# Antibody variants against a predicted bacterial URI-domain endonuclease

The target is a predicted bacterial endonuclease containing a URI domain: MSWAVYLIKCADNTFYTGVTTDIERRVNEHNTDDKKGAKYTRARRPVALVWSEEHPNRTKACQREYEIKRWPRAKKVELTGGI

The starting antibody Fv, numbered sequentially along each chain, is: VH: QVQLVQSGAEVKKPGASVKVSCKASGYTFAVFHMNWVRQATGQGLEWMGWIFPNNGNTGYAQKFQGRVTMTRNTSISTAYMELSSLRSEDTAVYYCARPGFLSRRYSFGYWGQGTTVTVSS VL: QSVLTQPPSVSAAPGQKVTISCSGSSSNIGRDYVSWYQQLPGTAPKLLIYDNDERPSGIPDRFSGSKSGTSATLGITGLQTGDEADYYCGTHDPNPGNPAVFGGGTKLTVL

Structure prediction before any mutation:
């Protein structure tokens, strides 16, 4: 089971960073599932995947997630290639 | 097992175009950026651009802007790189490469086997 | 001219240690993670080190990486003839026209 950090862009052009073992399922949950999604993204649907990064375990993914969450917006935009 | 399998070698004349394919397997193709990197004989590695297969967005190295087009077909997990107006200095091995191994988008853990493109008169 | 500077060649005898340097700037190595690639003759590059000092599965611990300031170093101990290859450093740079920067490569000869 491999872990990934992902970045989604919300309808209001803000970013949300998370971790998961299944990026496609998680993005679908953000867009459609009021229980399993997140409060932040539910209020800002639709959301779109703009970047992801594979990690070997949850600990490494969570460390990277924490790092990225603290980045200024311009640095997060660099991950996406400017979108 | 992640695999990236590229199309075969090409011989082209100056002014022609070449389109190299990269078929991915062993992972969810749409969710990771695919990069193209080339290497002229006896030279170093040169990044050409990326495509995000999820939405088809691209970013090209400034050197190749206007000559390179990167596309994909998600139904067959295949990325493409097309280089036009070929010159002799475009003779190189062309690689597709994907981020991996807990690494940043520009840290390439998975590489195709390479496609040799020879441009000669 | 490569954005990252590496020595063009290094050599050492089997069993010895070598280091390969990679010099960059505050905009790339100084702010982001460094990767190292091994390219054996006639093959695609292989990721050897990522995140400055981490080894992918299957890379022996005689390969090591480090970073200090705007420079990175690849270390190889217990040199074997099979280590004879070209070695490249790479990293991210915030320049959108060339965000994936590589060193010019170092040819390692095992004598």
């Amino acid at each position: 089971m491999s872990w990934a950090v992902y970045l989604i862009k919300c309808a209001d052009n803000t970013f949300y960073t998370g971790v998961t073992t299944d990026i496609e399922r998680r993005v679908n949950e953000h867009n459609t599932d009021d229980k399993k999604g997140a409060k932040y993204t539910r209020a800002r649907r639709p959301v779109a995947l703009v970047w992801s990064e594979e990690h070997p375990n949850r600990t490494k993914a969570c460390q990277r997630e924490y790092e990225i969450k603290r980045w200024p917006r311009a640095k997060k935009v660099e991950l996406t290639g400017g979108i | 097992q992640v695999q990236l399998v590229q199309s075969g070698a090409e011989v082209k004349k100056p002014g022609a175009s070449v389109k190299v394919s990269c078929k991915a397997s062993g992972y969810t193709f749409a969710v990771f950026h695919m990069n193209w990197v080339r290497q002229a004989t006896g030279q170093g590695l040169e990044w050409m651009g990326w495509i995000f297969p999820n939405n088809g967005n691209t970013g090209y190295a400034q050197k190749f802007q206007g000559r390179v087009t990167m596309t994909r077909n998600t139904s067959i997990s295949t990325a493409y790189m097309e280089l036009s107006s070929l010159r002799s200095e475009d003779t190189a091995v062309y690689y597709c490469a994907r981020p991996g191994f807990l690494s940043r988008r520009y840290s390439f853990g998975y590489w195709g086997q390479g496609t040799t493109v020879t441009v000669s008169s | 001219q490569s954005v990252l500077t590496q020595p063009p060649s290094v050599s050492a005898a089997p069993g010895q240690k070598v280091t390969i340097s990679c010099s960059g700037s505050s905009s790339n190595i100084g702010r982001d993670y460094v990767s190292w690639y091994q390219q054996l003759p006639g093959t695609a590059p292989k990721l050897l080190i990522y995140d400055n000092d981490e080894r992918p599965s299957g890379i022996p611990d005689r390969f090591s990486g480090s970073k200090s300031g705007t420079s990175a170093t690849l270390g190889i101990t217990g040199l074997q003839t099979g280590d004879e290859a070209d070695y490249y450093c790479g990293t991210h740079d915030p320049n959108p026209g060339n965000p994936a920067v590589f060193g010019g490569g170092t040819k390692l000869t095992v004598l």

All structures and binding effects are model predictions, which experiments might not bear out.

## The CDR3 loops and their neighbours

The first trial introduces H:R104H/L:Y33E (H: and L: mark the heavy and light chains; target residues have no prefix). Predicted affinity worsens sharply. H:R104 originally forms salt bridges with E53 and E67, while L:Y33 grazes E67. The variant cannot be placed reliably, but removing a positive charge and adding a negative one plausibly suits this acidic patch poorly.

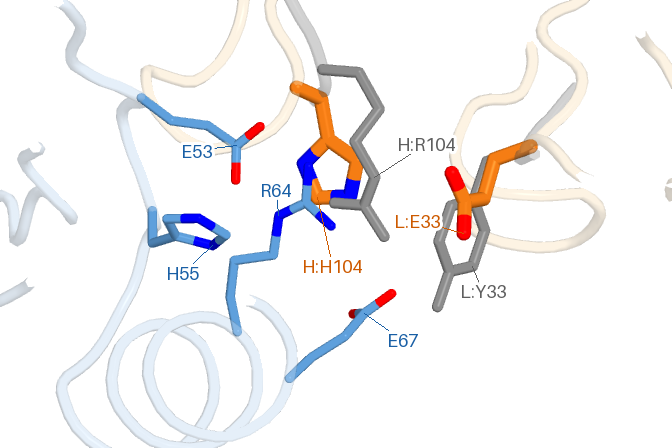
H:R104H/L:Y33E is laid onto the earlier pose near E53, R64 and E67, with old side chains gray, new ones orange and target residues blue. Throughout, dashed lines are the polar contacts of just the one model drawn; the text follows the consensus of the predictions, so the two can differ.

If L:P94H is made, predicted binding stays put. Proline and histidine alike only brush E78, suggesting that this CDR-L3 position is peripheral.

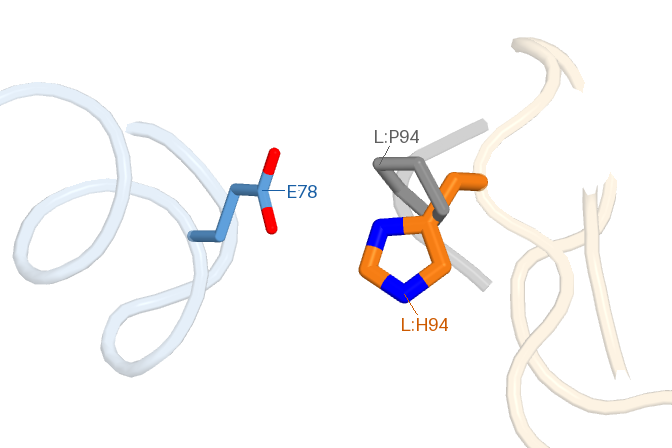
L:P94H is shown beside E78.

With H:R105S included, the binder is expected to outbind the starting design. The CDR-H3 arginine hydrogen-bonds to the backbone of helical E78 and L79, whereas serine bonds to W51 and, through its backbone, E53. A short polar residue apparently fits this strand well, although H:L102 loses its backbone bond to E54. This variant becomes the working design.

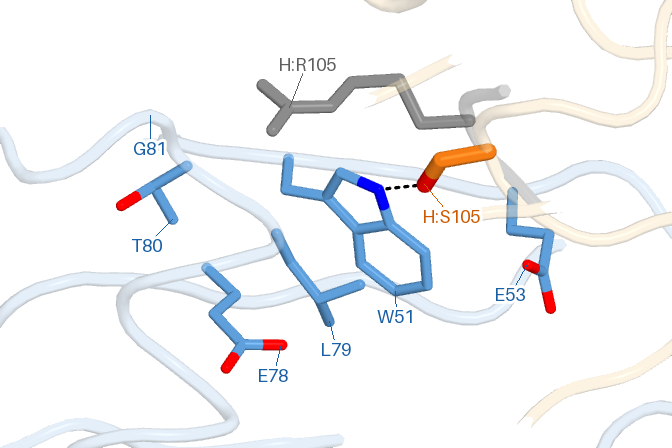
H:R105S is shown with W51, E53, E78 and L79.

As for H:F32H, modelled binding ends up about as before. In CDR-H1, phenylalanine lies against S52, E53 and E54. Histidine keeps the E54 contact and hydrogen-bonds to S52, perhaps offsetting the lost packing. H:F32 stays.

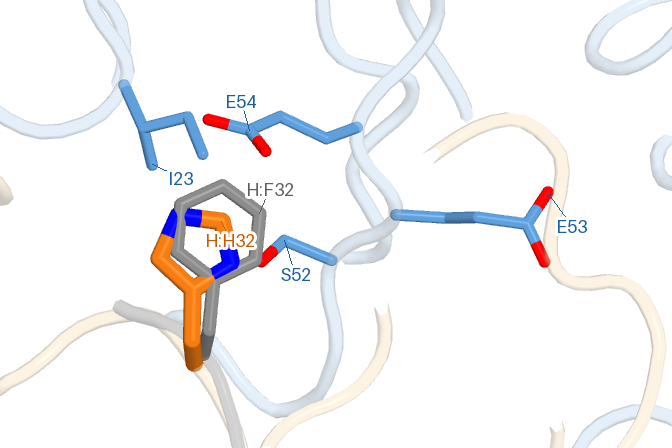
H:F32H is shown with S52, E53 and E54.

Under L:Y33F, predicted binding is worse. Removing the hydroxyl ends a marginal contact with E67, and H:S105 loses its backbone bond to E53. The tyrosine, which is retained, may offer the carboxylate a polar partner.

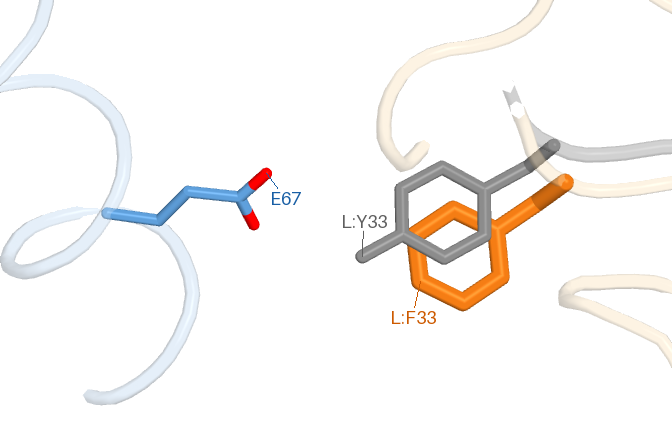
L:Y33F is shown beside E67.

Given H:N57Y/H:L102G, the variant is expected to far surpass the working design, and replaces it. H:57 rests against I83 as either residue. H:G102 gives up leucine's packing against P56 but restores the backbone-to-backbone bond with E54, while neighbouring H:S103 engages R64. Glycine may let the loop settle against the strand, though neither mutation is tested alone.

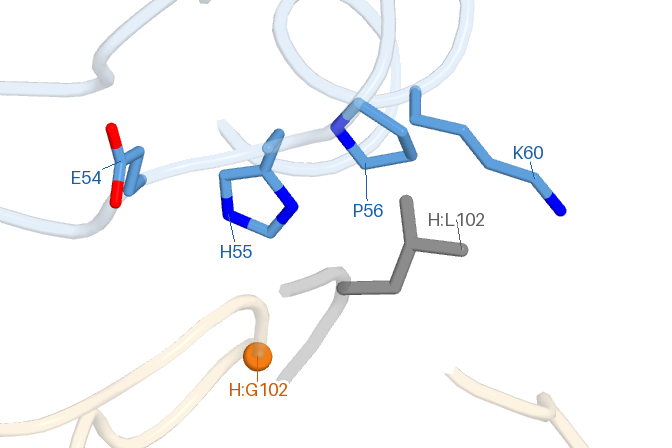
H:L102G is shown with E54, H55 and P56.

The next trial introduces L:H92R. Predicted affinity worsens. Arginine preserves histidine's packing against E78 and adds a hydrogen bond to its backbone, so the contacts do not explain the decline.

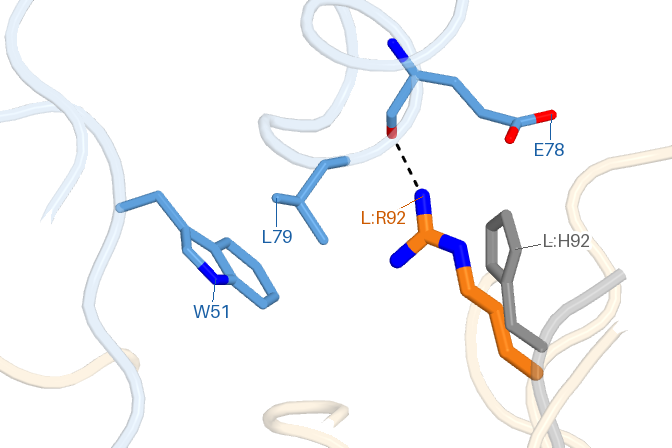
L:H92R is shown with W51, E78 and L79.

If H:F101I is made, computed binding holds level. Both side chains cover E54, H55 and P56, suggesting that this surface needs no aromatic ring. The mutation is not adopted here.

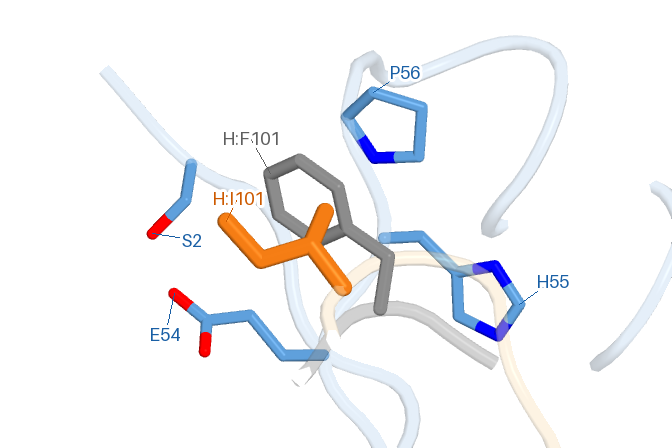
H:F101I is shown with E54, H55 and P56.

## The L49 patch and the helical flank

With H:V31D included, the binder is predicted to underperform the working design by a wide margin. Valine nestles against I23, E24 and L49, with its backbone bonded to S52. Aspartate holds no stable contact, and the pose shifts. A carboxylate is probably unwelcome between hydrophobic side chains and acidic E24.

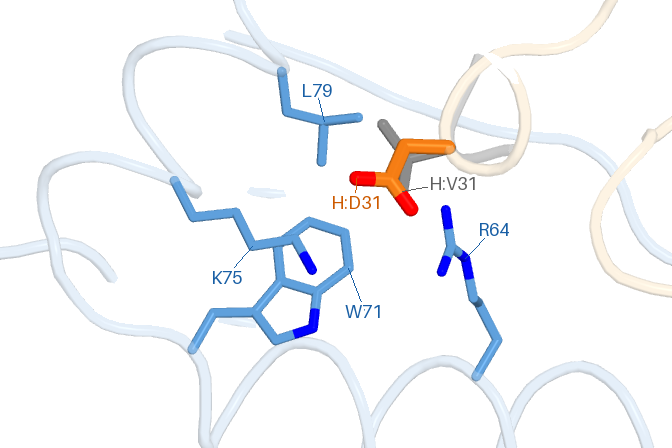
H:V31D is shown with the old binder laid onto the new pose, alongside R64, W71, K75 and L79.

As for H:V31P/H:R104S/L:P94D, the binder ends up with much the same predicted affinity. H:P31 keeps valine's contacts with I23, L49 and S52. H:S104 gives up arginine's salt bridge, now with E78, but also removes a positive charge near R64, and L:D94 loses proline's contact with E78. Gains and losses may cancel, and the working design is unchanged.

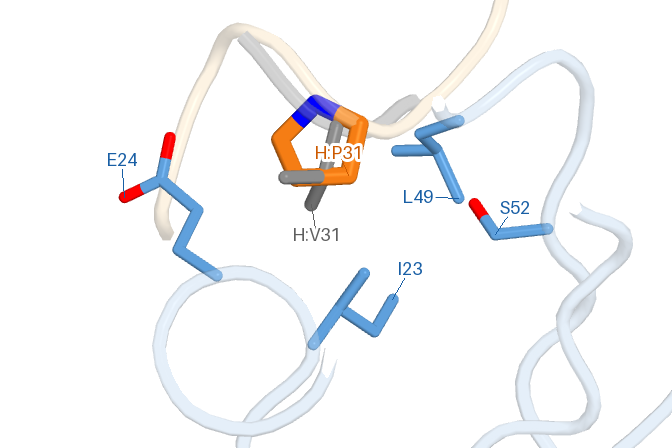
H:V31P is shown with I23, E24, L49 and S52.

Under H:N54Y/H:F101I/H:R104N, modelled binding is better, and all three mutations are carried forward. H:Y54 leans on L49, which asparagine scarcely reaches, and H:I101 keeps phenylalanine's contacts. H:N104 merely skims E53, shedding both the E78 salt bridge and the like charge near R64, while H:S105 regains a hydrogen bond to W51. Added packing or reduced repulsion could each contribute.

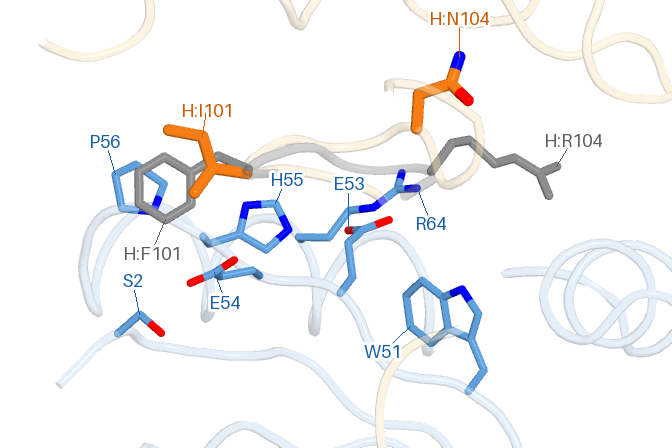
H:F101I/H:R104N is shown with E53, E54, P56 and R64.

Given H:F52M/H:S103D/L:R31W, the variant is expected to fall far short of the working design. H:M52 contacts W51 instead of L49 and V50. H:D103 gains a salt bridge to R64 but sits close to acidic E53 and E67. L:W31 packs against K75 and forfeits arginine's salt bridge with E78. Any of these could be costly.

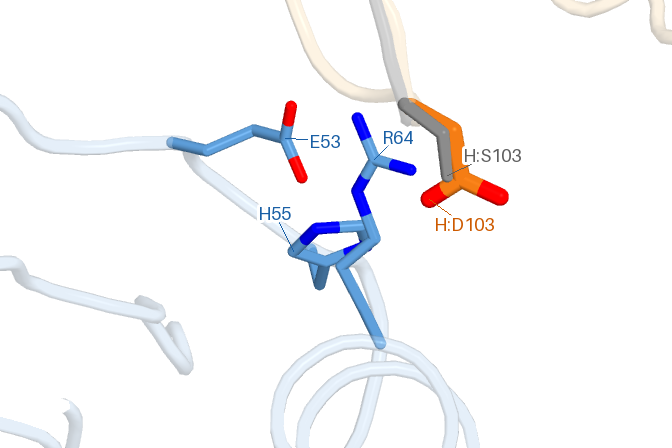
H:S103D is shown with E53, H55 and R64.

The next trial combines H:V31F/H:N104R/L:R31K. Predicted affinity worsens. H:F31 keeps valine's contacts and adds E24. H:R104 pairs with E67 but again approaches R64, which H:S103 releases, and L:K31 fails to maintain the E78 salt bridge. The altered charge contacts are plausible causes, although the bulk of phenylalanine cannot be excluded.

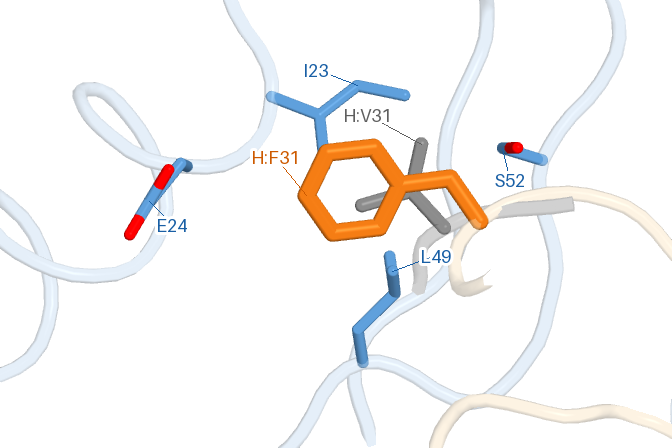
H:V31F is shown with I23, E24, L49 and S52.

## The heavy-chain loops along the strand

If H:G102N/H:S103Y is made, predicted binding drops steeply. H:N102 preserves the backbone bond to E54, but H:Y103 loses serine's packing and backbone bond with R64 and only grazes E53. This stretch of loop may have little room for larger residues.

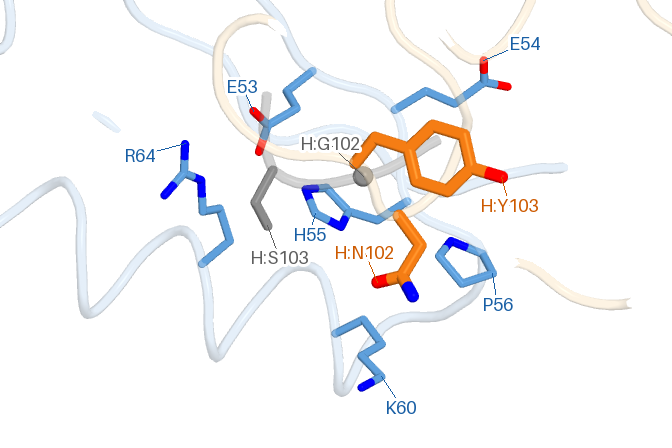
H:G102N/H:S103Y is shown with E53, E54 and R64.

With H:H33L/H:G102Y included, the binder is expected to trail far behind the working design. Beforehand, H:H33 lies against W51 and H:G102 bonds to E54. No dependable pose emerges afterwards, so lost ring packing and crowding of the strand remain conjectures.

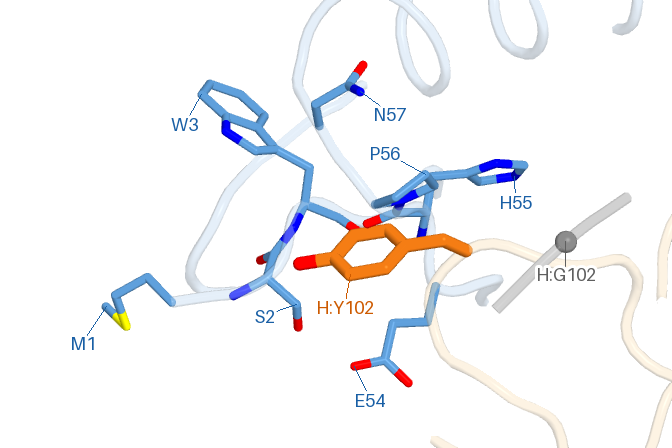
H:G102Y is laid onto the earlier pose near W3, E54, H55 and P56.

As for H:F52Y/H:R98Y, modelled binding ends up far worse. H:Y52 keeps L49 and V50 and adds W51. H:Y98 replaces the E54 salt bridge with a hydrogen bond, and H:I101 loses contact with E54 and H55. The missing charge pair seems the likelier cause, but it is not isolated.

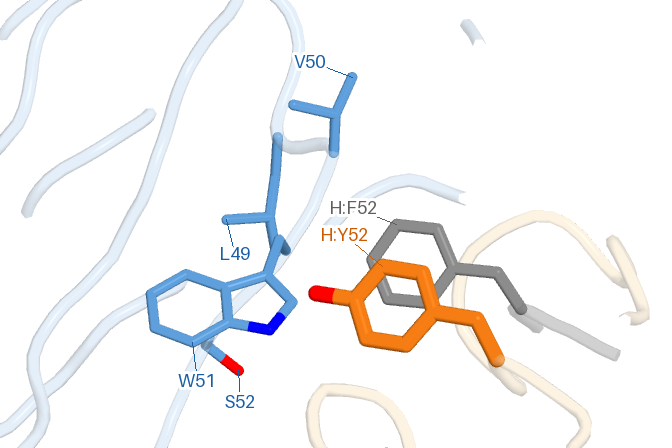
H:F52Y is shown with L49, V50 and W51.

Under H:Y54N, predicted binding is essentially unaffected, although the packing against L49 dwindles to a glancing contact. H:Y54 stays. Since H:F101I alone is also neutral, the gain from H:N54Y/H:F101I/H:R104N probably owes most to H:R104N, though the evidence is indirect.

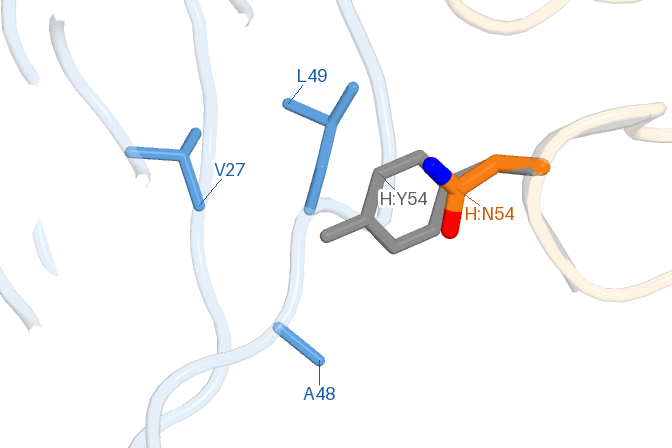
H:Y54N is shown with V27, A48 and L49.

## The interface as a whole

The best design carries H:N54Y/H:N57Y/H:F101I/H:L102G/H:R104N/H:R105S. It is predicted to bind far better than the start, through a confidently modelled interface.

Its sequence is: VH: QVQLVQSGAEVKKPGASVKVSCKASGYTFAVFHMNWVRQATGQGLEWMGWIFPYNGYTGYAQKFQGRVTMTRNTSISTAYMELSSLRSEDTAVYYCARPGIGSNSYSFGYWGQGTTVTVSS VL: QSVLTQPPSVSAAPGQKVTISCSGSSSNIGRDYVSWYQQLPGTAPKLLIYDNDERPSGIPDRFSGSKSGTSATLGITGLQTGDEADYYCGTHDPNPGNPAVFGGGTKLTVL

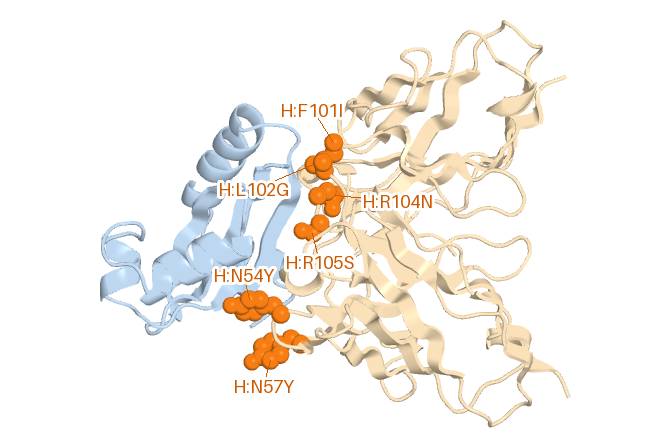
The final complex shows the target in pale blue, the binder in pale orange and side chains differing from the start as orange spheres.

The predictions favor a binder that follows the target strand from L49 to H55. Hydrophobic H:V31 and H:F52 cover I23, L49 and V50, H:H33 meets W51, and positively charged H:R98 pairs with E54. CDR-H3 fares best with a hydrophobic residue at H:101 followed by small, uncharged ones: glycine at H:102 bonding to the E54 backbone, serine at H:103 against R64, asparagine at H:104, and serine at H:105 bonding to W51. On the light chain, the favored design retains L:Y33 and L:H92, along with salt bridges from L:R31 to E78 and L:E54 to K60. Positions H:32, H:54 and L:94 appear more forgiving.

Single mutations argue against aspartate at H:31, arginine at H:105 or L:92, and removal of the L:Y33 hydroxyl. Less certainly, because they come from combined mutations, the predictions also disfavor bulk at H:102 and H:103, acidic side chains near E53 and E67, and loss of the salt bridge to E54.